# Nanobody mutations at the surface of ribosomal protein uS8

An arginine stood out at this site on the target, the bacterial small ribosomal subunit protein uS8, its long, charged side chain bordering a patch of nonpolar residues. The binder was a nanobody. All structures were modelled, so every effect on binding described here is a prediction and not a measurement.

Target sequence: MSVVSDPVADMLTRIRNANKMRHKSLSVPASKLKLEITRILKDEGFIREYKYKEDNKQGQLTIFSSWR

Starting binder: EVQLLESGGGEVQPGGSLRLSCAASGFTFSRAIMSWYRQAPGKQREWVSTIAYNGISEYAESVKGRFTISRDNAKNTLYLQMSSLRAEDTAVYYCAKLVIYFDPIDSWFDIIYYWGQGTLVTVKP

Co-folded model of the target and the binder:
């Protein structure tokens, strides 16, 4: 079932798409919840790294693909 | 088996308050990511709020400042305190457990939601 306006589902879909398309990275608006989930993905080996960058709002979360 | 049972719905006047509860069993509640969703008649199910195991929470813009998500890990219960209720808040409210499912064979993951049966909230016009 599709869930409208779920920011976590949106981020996870974008990460899966980036891995599938062999993109090096992607950026999404950050949040504390997104950061926690991204940390889990790194620990499980589904991404290589992530970085938080301040942008005078909620920040930007850059996720680096670990796709092979 | 994951089980989620919502309660606390009912009829309320505009500007009123309700507290929804979700009794959880069949999993380690204190380590789960939990959410509330709602579905108004004729609309898609809509995200309301999510709370991580450590209390970090987020809200849909439409409810920010009026709704508060919380959890009581000792009671395995998720709550949604709703205040300043409006007619557009009328919906069936669902408790949900968010699970990130990992498939190491394909280096794939997905989100799986486990849903409760829902509790109806009606805000009178």
């Amino acid at each position: 079932m599709s869930v409208v306006s779920d920011p976590v589902a949106d981020m996870l879909t974008r990460i899966r798409n980036a891995n599938k398309m062999r993109h090096k990275s992607l950026s999404v608006p950050a949040s504390k919840l997104k950061l926690e989930i991204t940390r889990i993905l790194k620990d499980e080996g589904f991404i290589r790294e992530y970085k938080y960058k301040e942008d005078n709002k909620q920040g930007q979360l850059t996720i680096f693909s670990s796709w092979r | 088996e994951v089980q989620l049972l919502e309660s606390g719905g009912g009829e309320v006047q505009p500007g009123g308050s309700l507290r929804l509860s979700c009794a959880a069993s069949g999993f380690t509640f204190s380590r789960a990511i939990m959410s509330w969703y709602r579905q108004a008649p004729g609309k898609q199910r809509e995200w309301v709020s999510t709370i991580a195991y450590n209390g970090i929470s987020e809200y849909a813009e439409s409810v920010k400042g009026r709704f508060t998500i919380s959890r009581d890990n000792a009671k395995n219960t998720l709550y949604l305190q709703m205040s300043s209720l409006r007619a557009e808040d009328t919906a069936v409210y669902y408790c949900a457990k968010l699970v990130i499912y990992f498939d190491p064979i394909d280096s794939w993951f997905d989100i799986i939601y486990y849903w409760g049966q829902g509790t109806l909230v009606t805000v009178k016009p």

Numbering ran sequentially along each chain, not by an antibody scheme. Each mutant was made from and compared with the best design so far, called the reference.

## F109→D

The binder's F109, in CDR3, lay against target L12, I15, R16 and F46. Relative to the reference, aspartate here neither raised nor lowered predicted affinity, and it was not kept.

D109 made a backbone hydrogen bond to target R16, while the binder's W108 picked up target L12 and I15. The neighbouring tryptophan may have compensated for the missing ring.

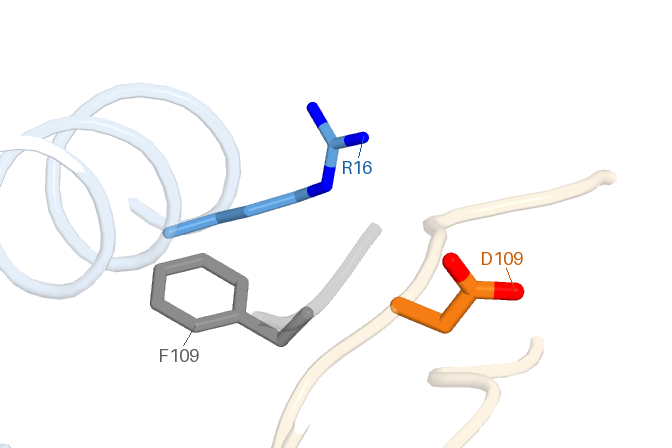
F109→D beside target R16, with the old binder laid onto the new pose and, as in all close-ups, the old side chain gray, the new one orange and target residues blue. Each close-up shows one of several predicted models, with close polar atoms joined by dashes; the text goes by what most predictions agree on, which may be fewer bonds.

## S107→R

S107, in the binder's CDR3, had no steady contact with the target. The arginine variant kept the same predicted affinity, leaving the reference in place.

R107 rested on target G45 and hydrogen-bonded to the backbone of E44 and G45. These bonds perhaps only repaid the cost of ordering a flexible side chain and removing its water.

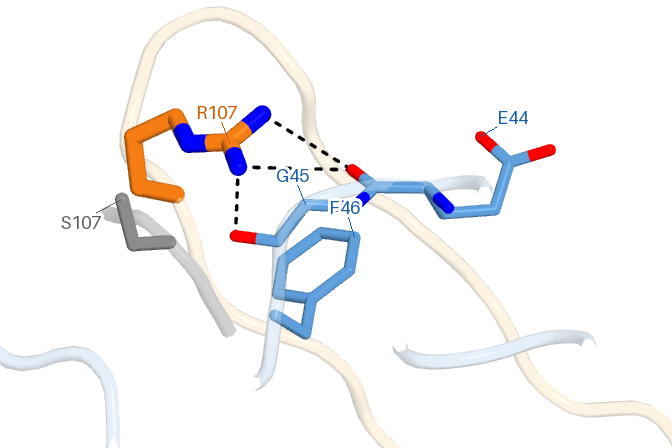
S107→R with target E44, G45 and F46.

## E58→A/I100→F

The binder's E58, in CDR2, hydrogen-bonded to target S31 and leaned on L33, while I100 in CDR3 touched target L41. This mutant was predicted to bind about as well as the reference and was not carried forward.

A58 retained L33 but lost the hydrogen bond, and F100 spread across target V8, L12, I37, L41 and F46. Broader nonpolar packing may have offset the polar loss, although contacts also shifted elsewhere and neither mutation was tested alone.

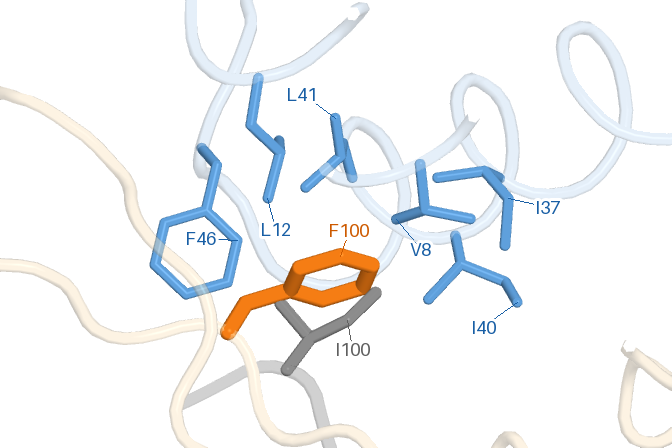
I100→F among target V8, L12, I37, I40, L41 and F46.

## F102→M/S107→N

In the binder's CDR3, F102 sat against target F46, and S107 had no regular partner. Adding methionine and asparagine was expected to make binding no different, so neither was retained.

M102 still covered F46, suggesting that a flexible nonpolar chain could stand in for the ring. N107 hydrogen-bonded to target S66 with no evident benefit.

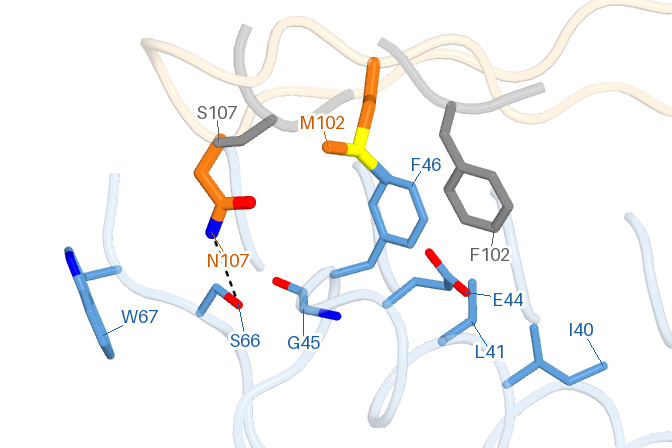
F102→M/S107→N near target G45, F46, S66 and W67.

## S107→L

Leucine replaced the same unengaged serine in CDR3. Within the binder, this change did not alter computed affinity, and the reference stood.

L107 only grazed target G45 and F46, probably burying too little surface for its hydrophobicity to matter.

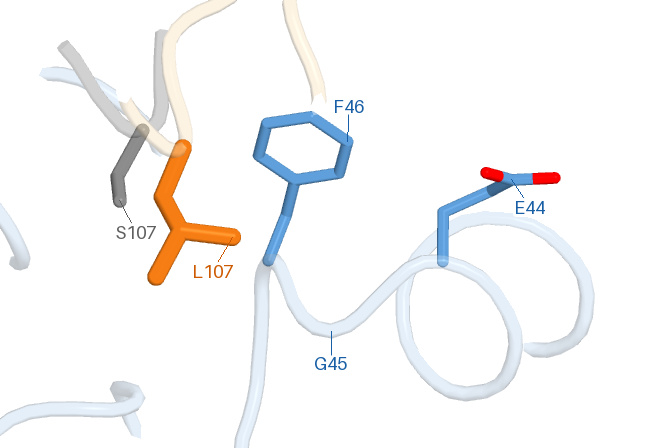
S107→L beside target E44, G45 and F46.

## Y113→E

The binder's Y113, late in CDR3, hydrogen-bonded to target D6. Predicted binding after the switch to glutamate was unchanged, and tyrosine stayed.

E113 touched target M1, as did the binder's W115, but also brought a negative charge close to D6. Binder W47 gained a backbone hydrogen bond with target V4. These additions may have balanced the repulsion and the lost bond, or neither may have mattered much.

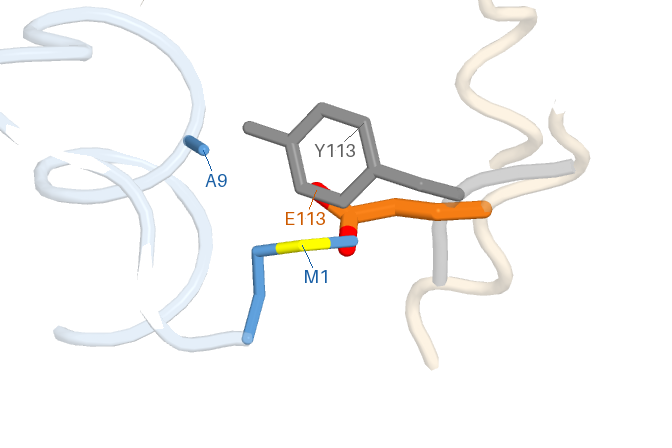
Y113→E with target M1 and A9, the old binder laid onto the new pose.

## E58→S/I100→L

This pair shortened the binder's E58, which met target S31 and L33, and shifted the branch point of I100, which met target L41. Relative to the reference, predicted affinity was lowered, and the pair was dropped.

No reliable pose emerged, so contacts could not explain the loss. Since alanine at 58 had been tolerated alongside F100, the cost of removing glutamate may have depended on the accompanying mutation.

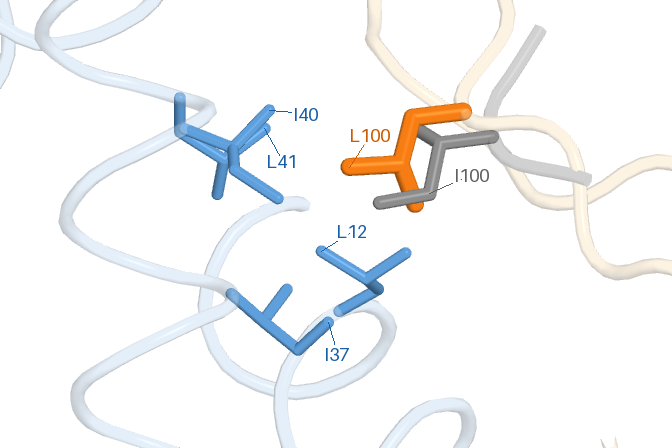
I100→L with target L12, I37, I40 and L41.

## E58→N/Y113→I

Both replaced binder residues had made hydrogen bonds, E58 to target S31 and Y113 to target D6. The variant lost predicted affinity and was set aside.

Its placement on the target was too uncertain to interpret. The earlier tolerance of glutamate at 113 cast some suspicion on position 58, without clearing the isoleucine.

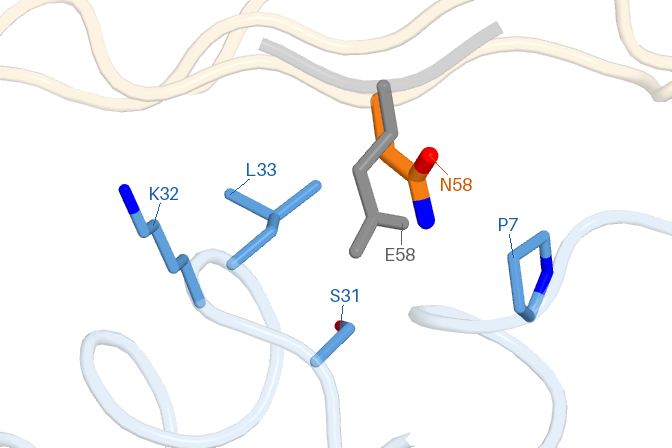
E58→N near target P7, S31, K32 and L33.

## Y53→F/Y113→T

The binder's Y53, in CDR2, lay on target E36 and hydrogen-bonded to both E36 and R39, while Y113 bonded to target D6. Modelled binding came out about the same with both tyrosines replaced, and the reference was retained.

F53 settled against target I40, T113 found no lasting contact, and binder F109 came off target L12. The hydrogen bonds of these tyrosines therefore seemed dispensable.

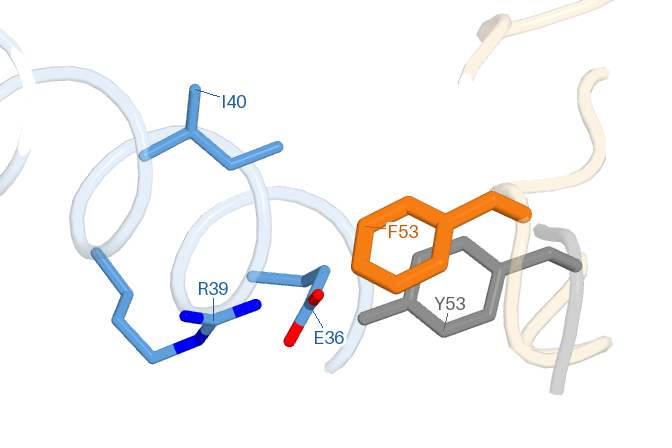
Y53→F with target E36, R39 and I40.

## W108→L/F109→L

In the binder's CDR3, W108 only brushed target R16 and F46, whereas F109 engaged L12, I15, R16 and F46. Putting leucine at both positions was predicted to tighten binding, and this mutant became the reference.

L108 lay along target R16 and K20, and L109 fitted against target I15, L41 and F46. Binder I56 also reached target E36. Arginine and lysine have nonpolar stems that a leucine can cover, so the smaller pair plausibly fitted this surface better, though the credit could not be divided.

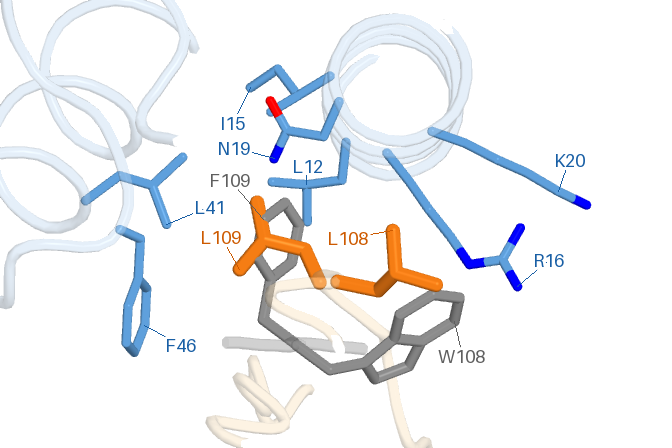
W108→L/F109→L among target L12, I15, R16, N19, K20, L41 and F46.

## E58→T/S107→E

In the new reference, binder E58 still met target S31 and L33, and S107 lightly touched target N19. The change to threonine and glutamate decreased computed affinity and was discarded.

The model gave no dependable arrangement to explain this. Position 107 had accepted varied side chains, making 58 the likelier cause, but an acid next to the binder's own D106 could also have hurt.

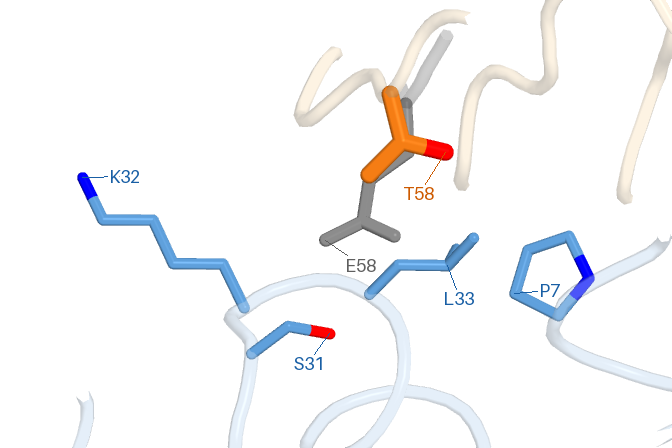
E58→T near target P7, S31, K32 and L33.

## I56→Y/E58→L

The binder's I56, in CDR2, rested on target K32, L33 and E36, close to where E58 bonded to target S31. Predicted binding after these mutations was greatly reduced, and neither was kept.

The mutant could not be placed with confidence. Crowding by the tyrosine, together with leucine's inability to form a side-chain hydrogen bond, was one possible reason.

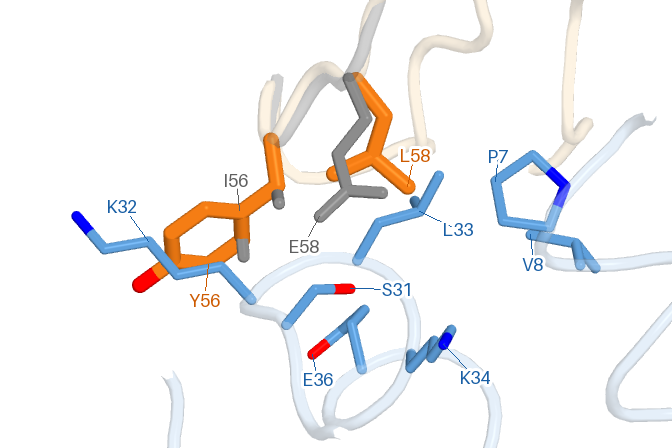
I56→Y/E58→L laid onto the earlier design's pose, near target S31, K32, L33 and E36.

## I111→F

The binder's I111, in CDR3, sat on A9 and L12 of a target helix. Relative to the reference, phenylalanine raised predicted affinity by a large margin, and the mutant became the new reference.

F111 held those contacts and extended to target T13. Nearby, binder L98 gained packing with target L12, L108 with target N19, and D110 with target R16. As the only mutation, F111 accounted for the gain, probably because its broad ring covered more of the helix and helped seat the surrounding loop.

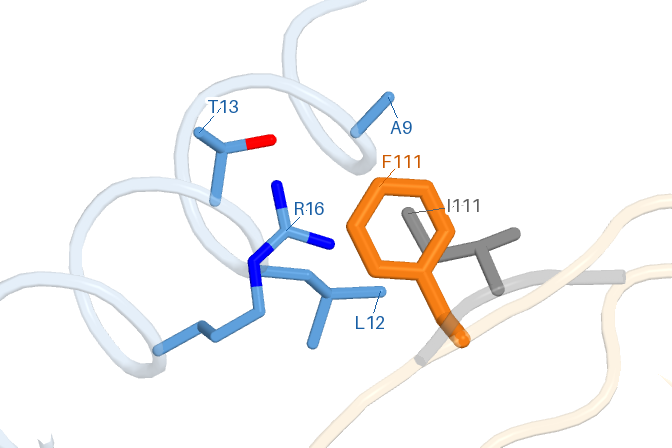
I111→F against target A9, L12, T13 and R16.

## Y113→N

Binder Y113 still hydrogen-bonded to target D6 in this reference. The asparagine variant held its predicted affinity and was not adopted.

N113 made no consistent contact. Binder D110 lost its salt bridge to target R16, while binder R31 formed one with target E44 and L108 packed against R16. These exchanges may have roughly cancelled.

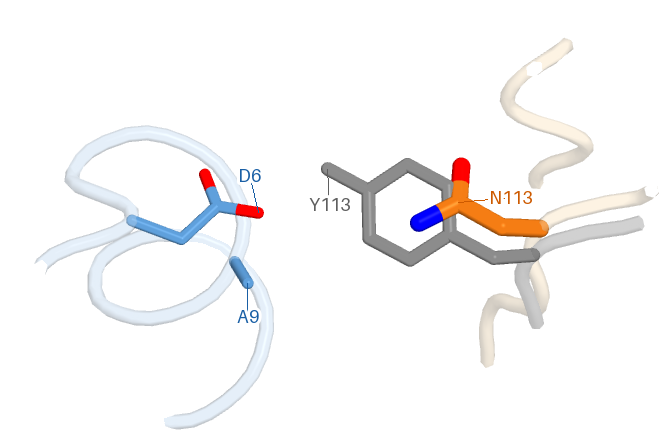
Y113→N with target D6 and A9.

## A52→Y/E58→F

In the binder's CDR2, A52 just reached target L33 and E36, and E58 engaged S31 and L33. With aromatic rings at both positions, the mutant was predicted to bind far worse and was rejected.

Y52 contacted target E36, I37 and I40, and F58 contacted K32, L33 and E36. However, binder I33, W47 and T50 lost their packing with target I37, S5 and L33, respectively, and the bond to S31 was gone. The rings seemed to prop the surfaces apart, making their own contacts at the expense of the existing fit.

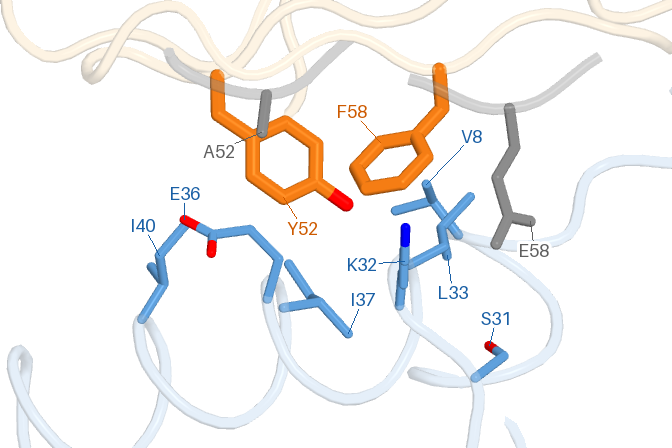
A52→Y/E58→F with target S31, K32, L33, E36, I37 and I40.

## Y113→F

This mutation removed just the hydroxyl from binder Y113, the hydrogen-bond partner of target D6. It was expected to make no difference to binding, and tyrosine remained.

F113 only skimmed target D6 and A9. This was the cleanest indication that the bond contributed little, perhaps because water could satisfy the aspartate equally well.

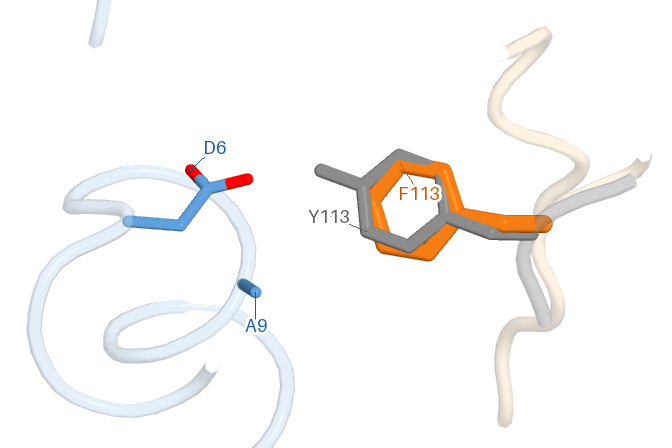
Y113→F beside target D6 and A9.

## Y53→P/N54→H

In CDR2, binder Y53 hydrogen-bonded to target E36 and R39 and now lay on I40, while N54 touched and bonded to target E36. The change to proline and histidine increased predicted affinity, and both entered the reference.

P53 kept the I40 contact, and H54 made only glancing contact with E36 and R39. With hydrogen bonds lost and none gained, the contacts did not explain the improvement. Proline may have stiffened the loop in a suitable shape, but its effect was not separated from that of histidine.

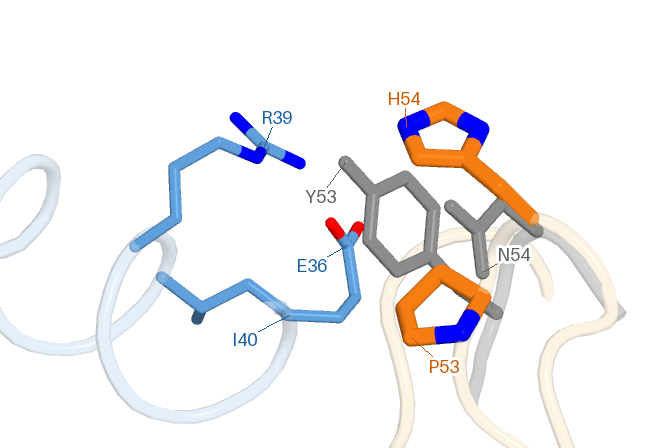
Y53→P/N54→H with target E36, R39 and I40.

## H54→G/I56→T

Binder H54 sat at the fringe of target E36 and R39, and I56 covered target K32, L33 and E36. Computed binding after both mutations was essentially unchanged, so the reference stood.

G54 made a backbone hydrogen bond to E36, and T56 bonded to the same glutamate while still touching K32 and L33. Threonine branches like isoleucine, which may have preserved the fit as polar contacts replaced some packing.

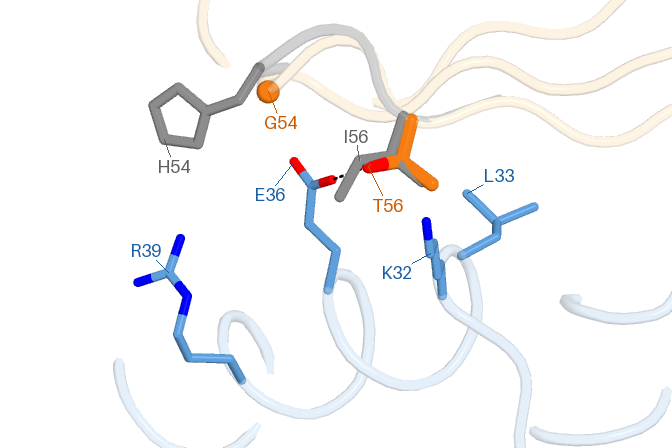
H54→G/I56→T near target K32, L33, E36 and R39.

## The best design and what uS8 wanted

The best design carried Y53→P/N54→H/W108→L/F109→L/I111→F. It was predicted to bind far better than the start, with a confidently modelled interface.

Final binder: EVQLLESGGGEVQPGGSLRLSCAASGFTFSRAIMSWYRQAPGKQREWVSTIAPHGISEYAESVKGRFTISRDNAKNTLYLQMSSLRAEDTAVYYCAKLVIYFDPIDSLLDFIYYWGQGTLVTVKP

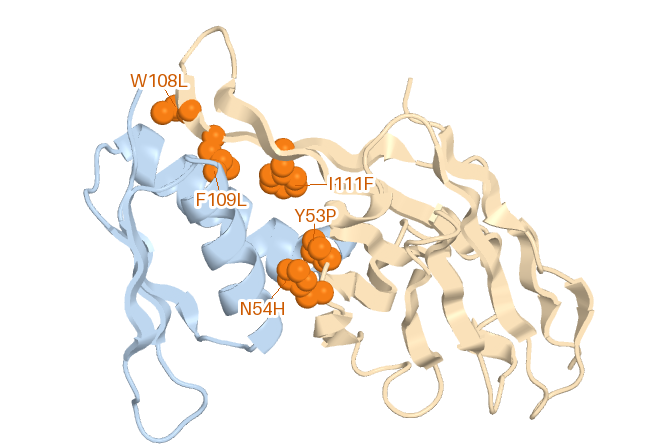
The whole final complex, with the target pale blue, the binder pale orange and side chains that differ from the start as orange spheres.

The predictions favored a nonpolar CDR3 face, with binder L98, I100, F102, L109 and F111 covering target A9, L12, L41 and F46. The clearest single preference was phenylalanine over isoleucine at 111, whereas paired leucines outdid the aromatics at 108 and 109. Target R16, the arginine bordering this patch, took packing from binder L108 and salt bridges from D106 and D110. Elsewhere, framework Y37 and W47 met the target's N-terminal stretch, and CDR1 residues R31 and I33 met target E44 and I37.

In CDR2, the predictions favored proline and histidine together at 53 and 54, a compact branched residue at 56, and keeping glutamate at 58 opposite target S31. Every mutant lacking E58 fared worse except E58→A/I100→F, although that position was never changed alone. Binder positions 107 and 113 tolerated several side chains and rewarded none, and extra hydrogen bonds were a poor guide to predicted affinity. The combination most worth avoiding was a bulky ring at binder 52 or 56 with a nonpolar replacement for E58, facing target K32, L33 and E36.